# Reading a minibinder interface on phosphomevalonate kinase

The target is phosphomevalonate kinase from Ixodidae, the hard ticks.

Target sequence: MAQNPKVILVFSGKRKSGKDYITETLRKRIGDDKCTILRLSEPIKEAYAKEHNLDYKRLLDSSDYKELYRAKMVAWGEERRNEDLSFFCRLAVRKSGRPEFPVWMVSDARRESDVEYFRETFACPTLTVRVRARQGTRRDRGWVHTPGIDDATTECGLDHMDNWDFVINNDDDDNLESQVEPILRAVHEHCS

The binder is a 93-residue minibinder, and its starting design is the first parent.

Starting design: MSEEITDSQMYAIMRHVRSLAGPDDDFDDVYDRFRRNFEASDDIADKVAALLDALDDMAEAAERRLRRSGSRRDEEILERVREIKADFLEAYF

Every structure and every binding outcome described here is computed; none has been measured.

## The C-terminal tip

The first design changes the binder's last residue, phenylalanine 93 to leucine. Phe93 sits in the loop that ends the chain, where its ring packs against the target's Ile44, Lys45 and Met73. The way I see it, phenylalanine 93 to leucine is a large predicted loss for binding. The model finds no reliable placement for the variant, so there are no new contacts to compare. Leucine is itself greasy, so a clash of polarity is not an obvious answer, and the contacts leave the result unexplained. The starting design remains the parent.

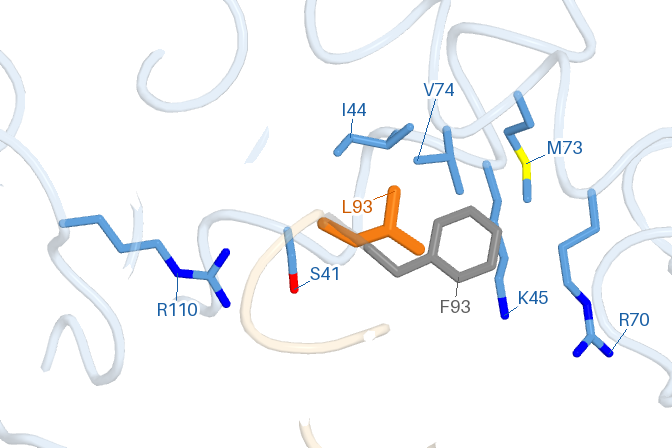
Close-up of phenylalanine 93 to leucine, with the old side chain in gray, the new one in orange and target residues including Ile44, Lys45 and Met73 in blue. The close-ups each come from a single predicted structure, whose polar contacts are dashed; a bond that most other predictions lack is treated as absent in the text.

## Helix 1 and the helices beside it

The next design carries two substitutions, alanine 12 to valine and aspartate 87 to phenylalanine. In the parent, Ala12 on helix 1 packs against the target's Pro147, while Asp87 on helix 4 packs against the target's Arg15 and forms a salt bridge with it. Under this pair, binding to the target is predicted to be far worse. The complex has no dependable modelled pose. One plausible cause is that phenylalanine has no negative charge to offer Arg15, but the two changes came together and neither can be blamed alone. The parent is unchanged.

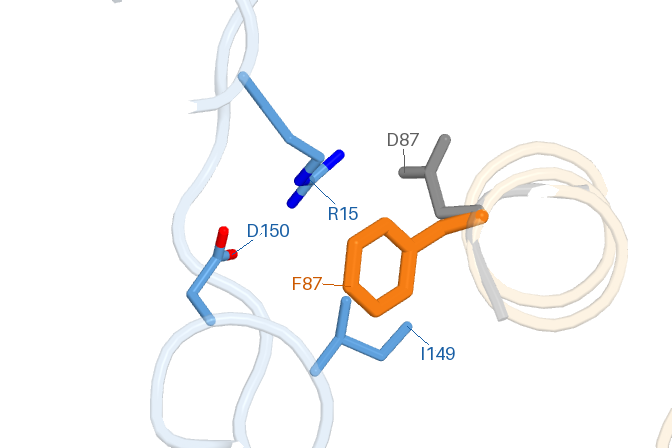
Close-up of aspartate 87 to phenylalanine, with the variant laid onto the earlier design's pose, near the target's Arg15, Ile149 and Asp150.

Another pair follows: alanine 12 to methionine and valine 48 to tyrosine. Ala12 has the same Pro147 contact as before. Val48, on helix 3, packs against the target's Ala71 and Val74. For the variant with both substitutions, the predicted binding affinity declines, plainly rather than drastically. Its placement on the target is too uncertain to read contacts from. Both new side chains are much bulkier than the old ones, so crowding is a reasonable guess, though the pair cannot be separated. The parent stays as it was.

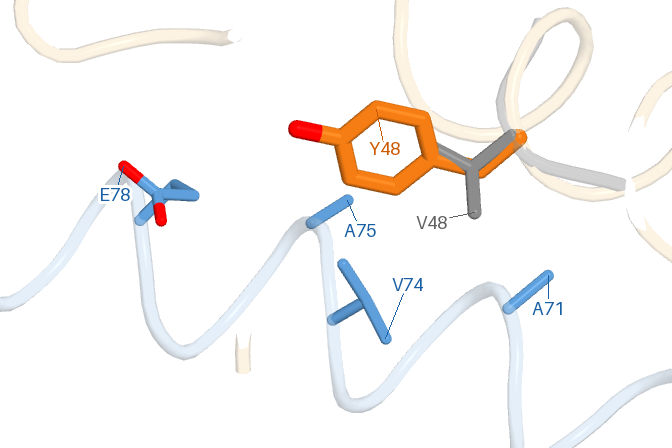
Close-up of valine 48 to tyrosine, near the target's Ala71, Val74, Ala75 and Glu78.

The next design has one substitution, threonine 6 to methionine, near the start of helix 1. Thr6 has no steady contact with the target. Benchmarked against the running best, the threonine 6 to methionine variant is predicted to rank far higher for binding. Met6 now packs against the target's Glu78, and the binder's Gln9 gains packing against the target's Ala152. The likely reason is reach: methionine is longer and greasier than threonine, and it makes a contact where there was none. This design becomes the parent, so Met6 is carried forward.

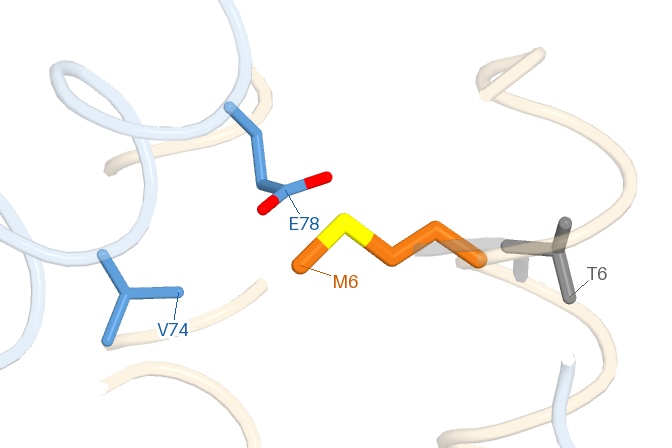
Close-up of threonine 6 to methionine, near the target's Val74 and Glu78.

Further along the same helix, the substitution is histidine 16 to glutamine. His16 packs against the target's Pro147. The way I see it, histidine 16 to glutamine is a large predicted loss for binding. The model no longer settles on a pose. Glutamine is polar, as histidine can be, but it has no aromatic ring to set against the proline, which may be what matters here. The parent keeps His16.

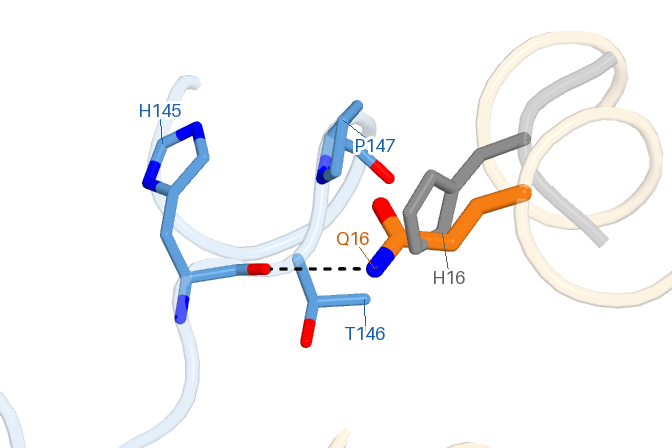
Close-up of histidine 16 to glutamine, near the target's His145, Thr146 and Pro147.

## Helix 3 and the length of helix 4

On helix 3, the next design tries leucine 52 to arginine. Leu52 packs against the target's Arg70 and Ala71. Under leucine 52 to arginine, binding to the target is predicted to be far worse, and no trustworthy arrangement of the complex emerges. The chemistry suggests a reason: the substitution brings a positive charge to a spot beside Arg70, which is also positive, and gives up a greasy side chain to do it. Leu52 stays in the parent.

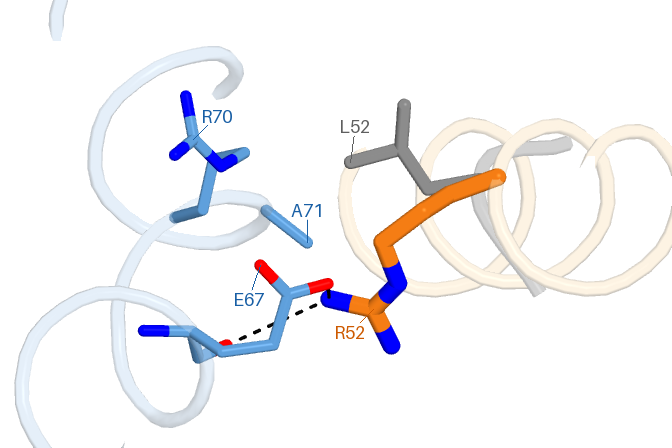
Close-up of leucine 52 to arginine, near the target's Glu67, Arg70 and Ala71.

Near the end of helix 4, the substitution is glutamate 90 to tyrosine. Glu90 meets the target through its backbone, which hydrogen-bonds to Arg110. For the glutamate 90 to tyrosine variant, the predicted binding affinity declines, by a plain margin. Tyr90 keeps that backbone hydrogen bond. Elsewhere, the binder's Arg80 gains a hydrogen bond to the backbone of the target's Val144, while the binder's Tyr92 no longer packs against the target's Thr154. That lost packing may contribute to the decline, but the contacts give no firm explanation. The parent is kept.

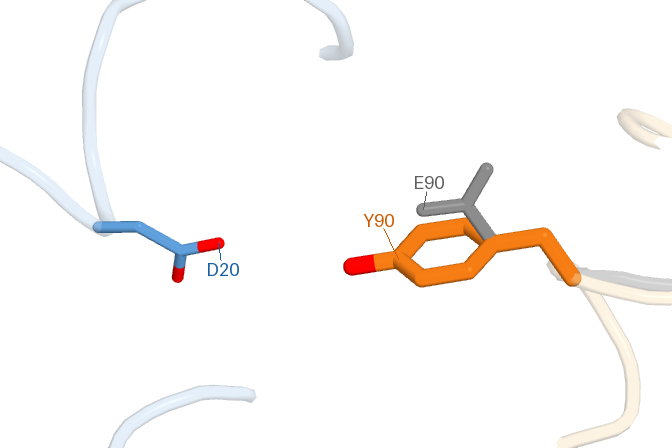
Close-up of glutamate 90 to tyrosine, near the target's Asp20.

The next design pairs alanine 12 to valine with aspartate 87 to alanine. In this parent, Ala12 only grazes the target's Pro147 and Gly148, while Asp87 still packs against Arg15 and holds its salt bridge. Benchmarked against the running best, the double variant is predicted to rank far lower for binding. Again there is no secure pose to inspect. Alanine is small and uncharged, so the bridge to Arg15 cannot form, which is a likely part of the trouble. Valine 12 is present too, however, so the blame cannot be assigned. Neither substitution is carried forward.

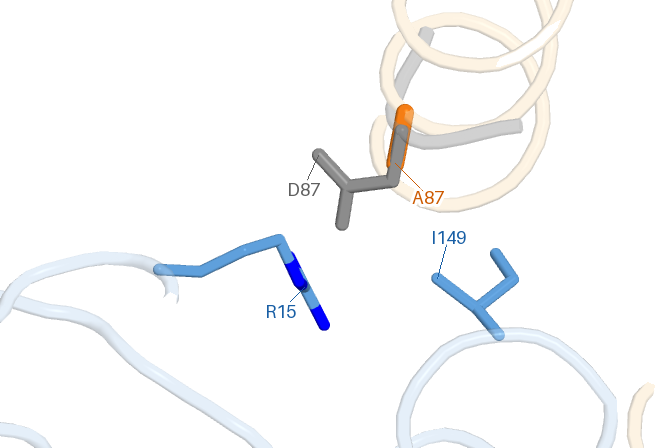
Close-up of aspartate 87 to alanine, with the variant laid onto the earlier design's pose, near the target's Arg15 and Ile149.

A little earlier on helix 4, lysine 85 becomes threonine. Lys85 forms a salt bridge with the target's Glu67. The way I see it, lysine 85 to threonine is a large predicted loss for binding. Thr85 makes only slight contact with the target's Arg70, and the binder's Asp56 picks up a salt bridge with that same arginine. The likely problem is that threonine has no charge with which to answer Glu67, and the new bridge from Asp56 does not appear to compensate. Lys85 remains.

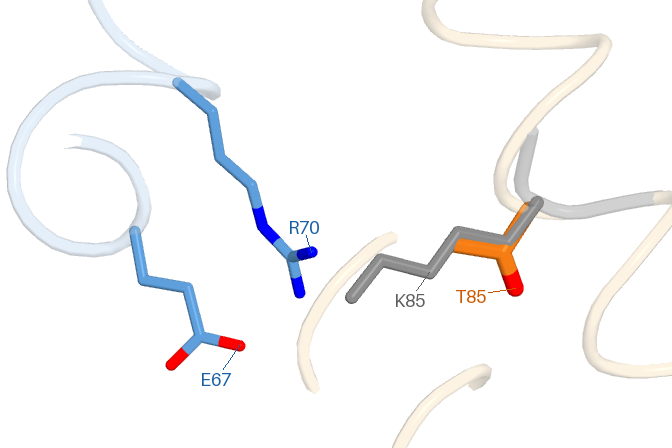
Close-up of lysine 85 to threonine, near the target's Glu67 and Arg70.

## The tail and helix 4 together

The next design returns to the last residue with phenylalanine 93 to methionine. In the current parent, Phe93 packs against the target's Ile44, Lys45, Met73 and Val74, and its backbone hydrogen-bonds to Ser41. Under phenylalanine 93 to methionine, binding to the target is predicted to be far worse. Met93 packs against Lys45, Arg70 and Val74, but the whole pose shifts. Leu52 loses its packing on Arg70, Tyr92 loses Thr154, and Asp56 moves away from the like-charged Glu67. The loss may owe more to that shift than to methionine's own contacts. Phe93 stays for now.

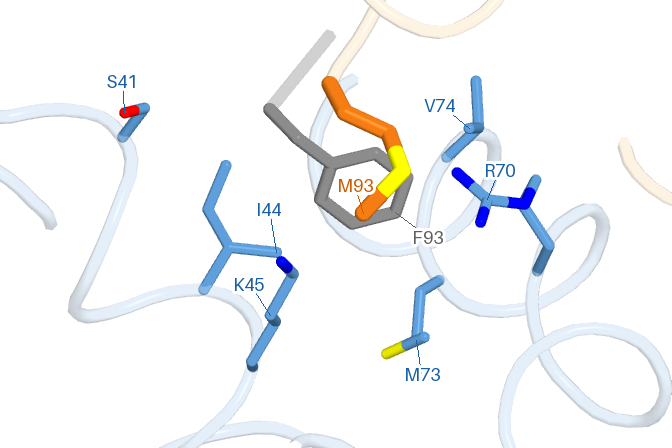
Close-up of phenylalanine 93 to methionine, near target residues including Ser41, Lys45, Arg70, Met73 and Val74.

Two helix 4 substitutions come next, aspartate 87 to asparagine and tyrosine 92 to glycine. Asp87 has its salt bridge with the target's Arg15, and Tyr92 packs against the target's Val74, Glu78 and Thr154. For the variant with both, the predicted binding affinity declines sharply. The model cannot place it with any assurance. Asparagine lacks aspartate's charge and glycine has no side chain to pack, so either change could hurt, and this design cannot say which does. The parent is unchanged.

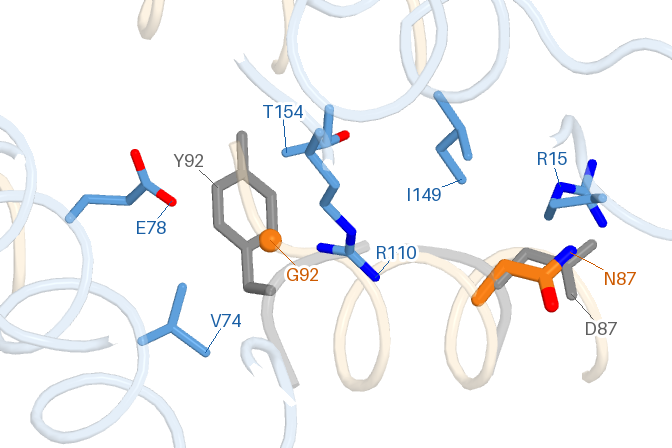
Close-up of tyrosine 92 to glycine and aspartate 87 to asparagine, near target residues including Arg15, Val74, Glu78 and Thr154.

Another helix 4 pair is arginine 80 to glutamate with glutamate 83 to isoleucine. Arg80 packs against the target's Val144 and hydrogen-bonds to Thr146; Glu83 has no steady contact with the target. Benchmarked against the running best, the double variant is predicted to rank far lower for binding. No usable pose comes out of the model. Since only Arg80 touches the target in the parent, its reversed charge is the more natural suspect, but the pair leaves that open. Both original residues stay.

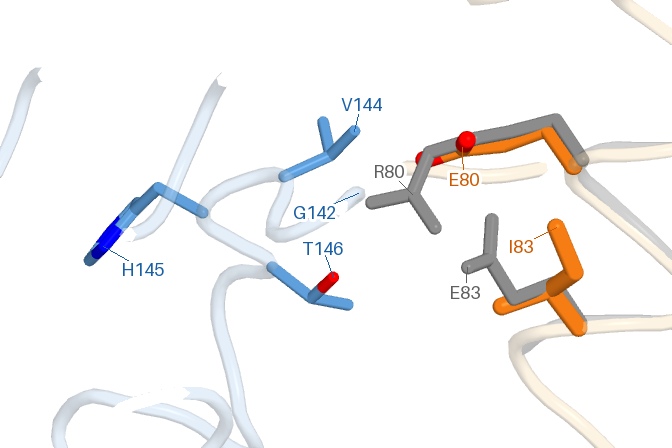
Close-up of arginine 80 to glutamate and glutamate 83 to isoleucine, with the variant laid onto the earlier design's pose, near the target's Gly142, Val144, His145 and Thr146.

At the tip, the next substitution is phenylalanine 93 to lysine, replacing the same ring and its contacts with Ile44, Lys45, Met73 and Val74. The way I see it, phenylalanine 93 to lysine is a large predicted loss for binding. The variant's position on the target is left unresolved. Lysine puts a positive charge near the target's own Lys45 and among greasy neighbours, which is a likely reason for the loss. Phe93 is retained.

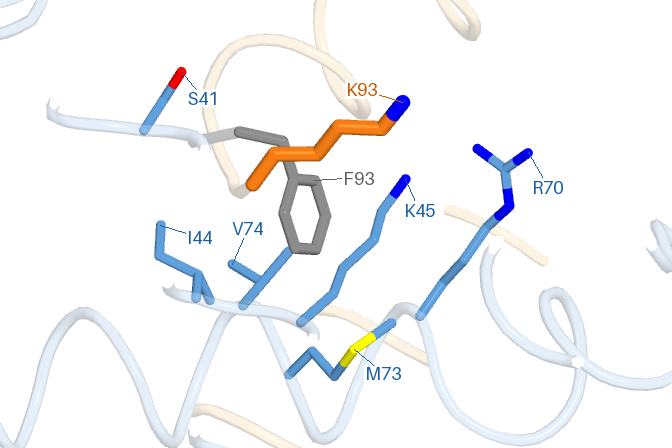
Close-up of phenylalanine 93 to lysine, with the variant laid onto the earlier design's pose, near target residues including Ile44, Lys45, Met73 and Val74.

Now phenylalanine 93 to leucine is tried on the parent that contains Met6. The old ring's contacts are those just described, along with the backbone hydrogen bond to Ser41. Under phenylalanine 93 to leucine, binding to the target is predicted to be better, by a plain margin. Leu93 packs against Met73 and Val74 only, fewer partners than phenylalanine had, so the contacts do not explain the gain. Nor do they show why the same substitution did so badly on the starting design; the different background may matter. Leu93 is carried forward in the new parent.

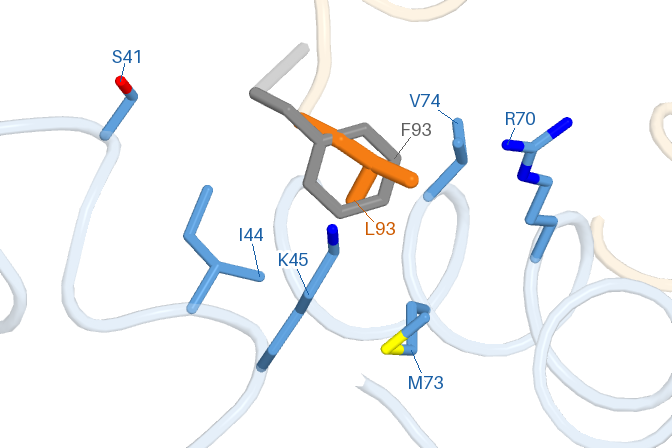
Close-up of phenylalanine 93 to leucine, near target residues including Ser41, Ile44, Lys45, Met73 and Val74.

The next design changes two alanines on helix 4, alanine 86 to glutamate and alanine 91 to glutamine. Ala86 has no steady contact with the target, while Ala91 hydrogen-bonds to Arg110 through its backbone. For the variant with both, the predicted binding affinity improves plainly. Glu86 forms a salt bridge with the target's Arg70, though it also lies near the like-charged Glu67. Gln91 loses the Arg110 bond but packs against Ile149 and Thr154, hydrogen-bonding to Thr154 and to the backbone of Ile149. Asp87 gains packing on Ile149, and the binder's Ala45 loses Lys72. The added polar partners probably help, but the credit is shared. Both substitutions join the parent.

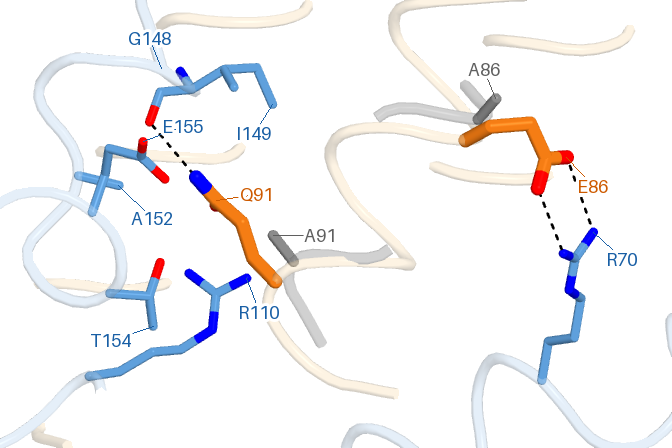
Close-up of alanine 91 to glutamine and alanine 86 to glutamate, near target residues including Arg70, Arg110, Ile149 and Thr154.

The next design is isoleucine 77 to valine, at the beginning of helix 4. Ile77 has no steady contact with the target. Benchmarked against the running best, the isoleucine 77 to valine variant is predicted to rank about equally for binding. Val77 touches nothing on the target either, and the two side chains are close in size and character, so little change is unsurprising. The parent keeps Ile77.

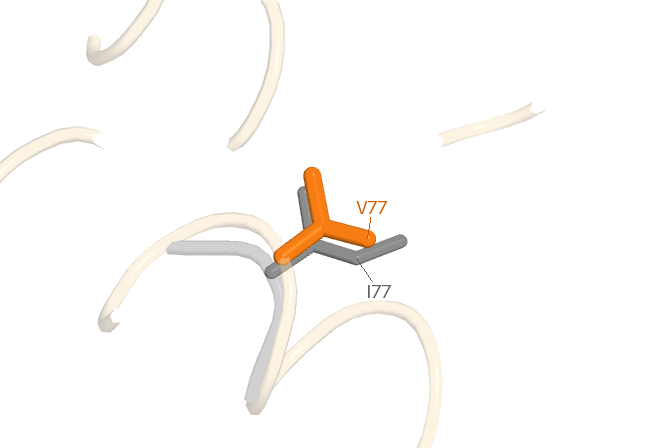
Close-up of isoleucine 77 to valine, where no target residue is close enough to be drawn.

## The complete interface

The best design overall carries methionine 6, glutamate 86, glutamine 91 and leucine 93, and is predicted to bind far better than the starting design.

Final design: MSEEIMDSQMYAIMRHVRSLAGPDDDFDDVYDRFRRNFEASDDIADKVAALLDALDDMAEAAERRLRRSGSRRDEEILERVREIKEDFLEQYL

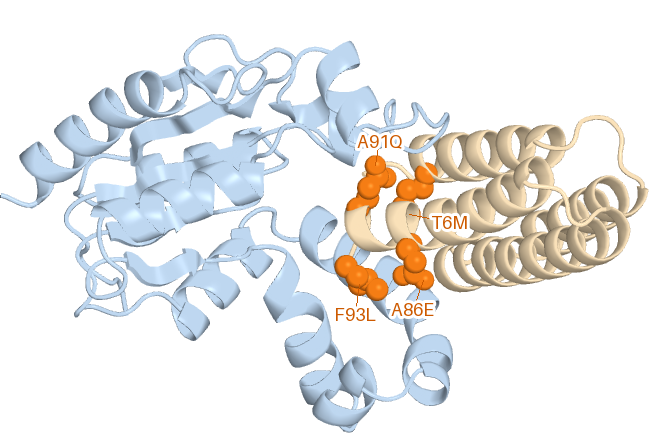
The whole final complex, with the target in pale blue, the binder in pale orange and the side chains that differ from the starting design as orange spheres.

## What this target wants from a binder

The predictions favor a long, greasy side chain at position 6, where methionine reaches the target's Glu78; nothing else was tried there. At position 16 they favor histidine's ring against Pro147 over glutamine. On helix 3, they favor keeping leucine at 52 and avoiding a positive charge beside Arg70. Valine at 48 looks sound against Ala71 and Val74, but its replacement by tyrosine was tested only alongside a change at position 12.

Helix 4 carries the charged and polar contacts. Lysine 85 is favored opposite Glu67, and uncharged threonine is a poor substitute. Aspartate 87 suits Arg15: designs replacing it with phenylalanine, alanine or asparagine all fared much worse, though each carried a second change. Arginine 80 and tyrosine 92 also look worth keeping, with the same caution. Glutamate 86 and glutamine 91 are favored as a pair, and glutamate 90 over tyrosine.

At position 93, avoid lysine. Being greasy is not enough, since methionine also did badly, and leucine is favored only in the background that already had methionine 6. At position 12, the larger valine and methionine appeared only in losing pairs, so keeping alanine is the cautious choice. Position 77 makes no contact, and exchanging isoleucine for valine there is expected to matter little.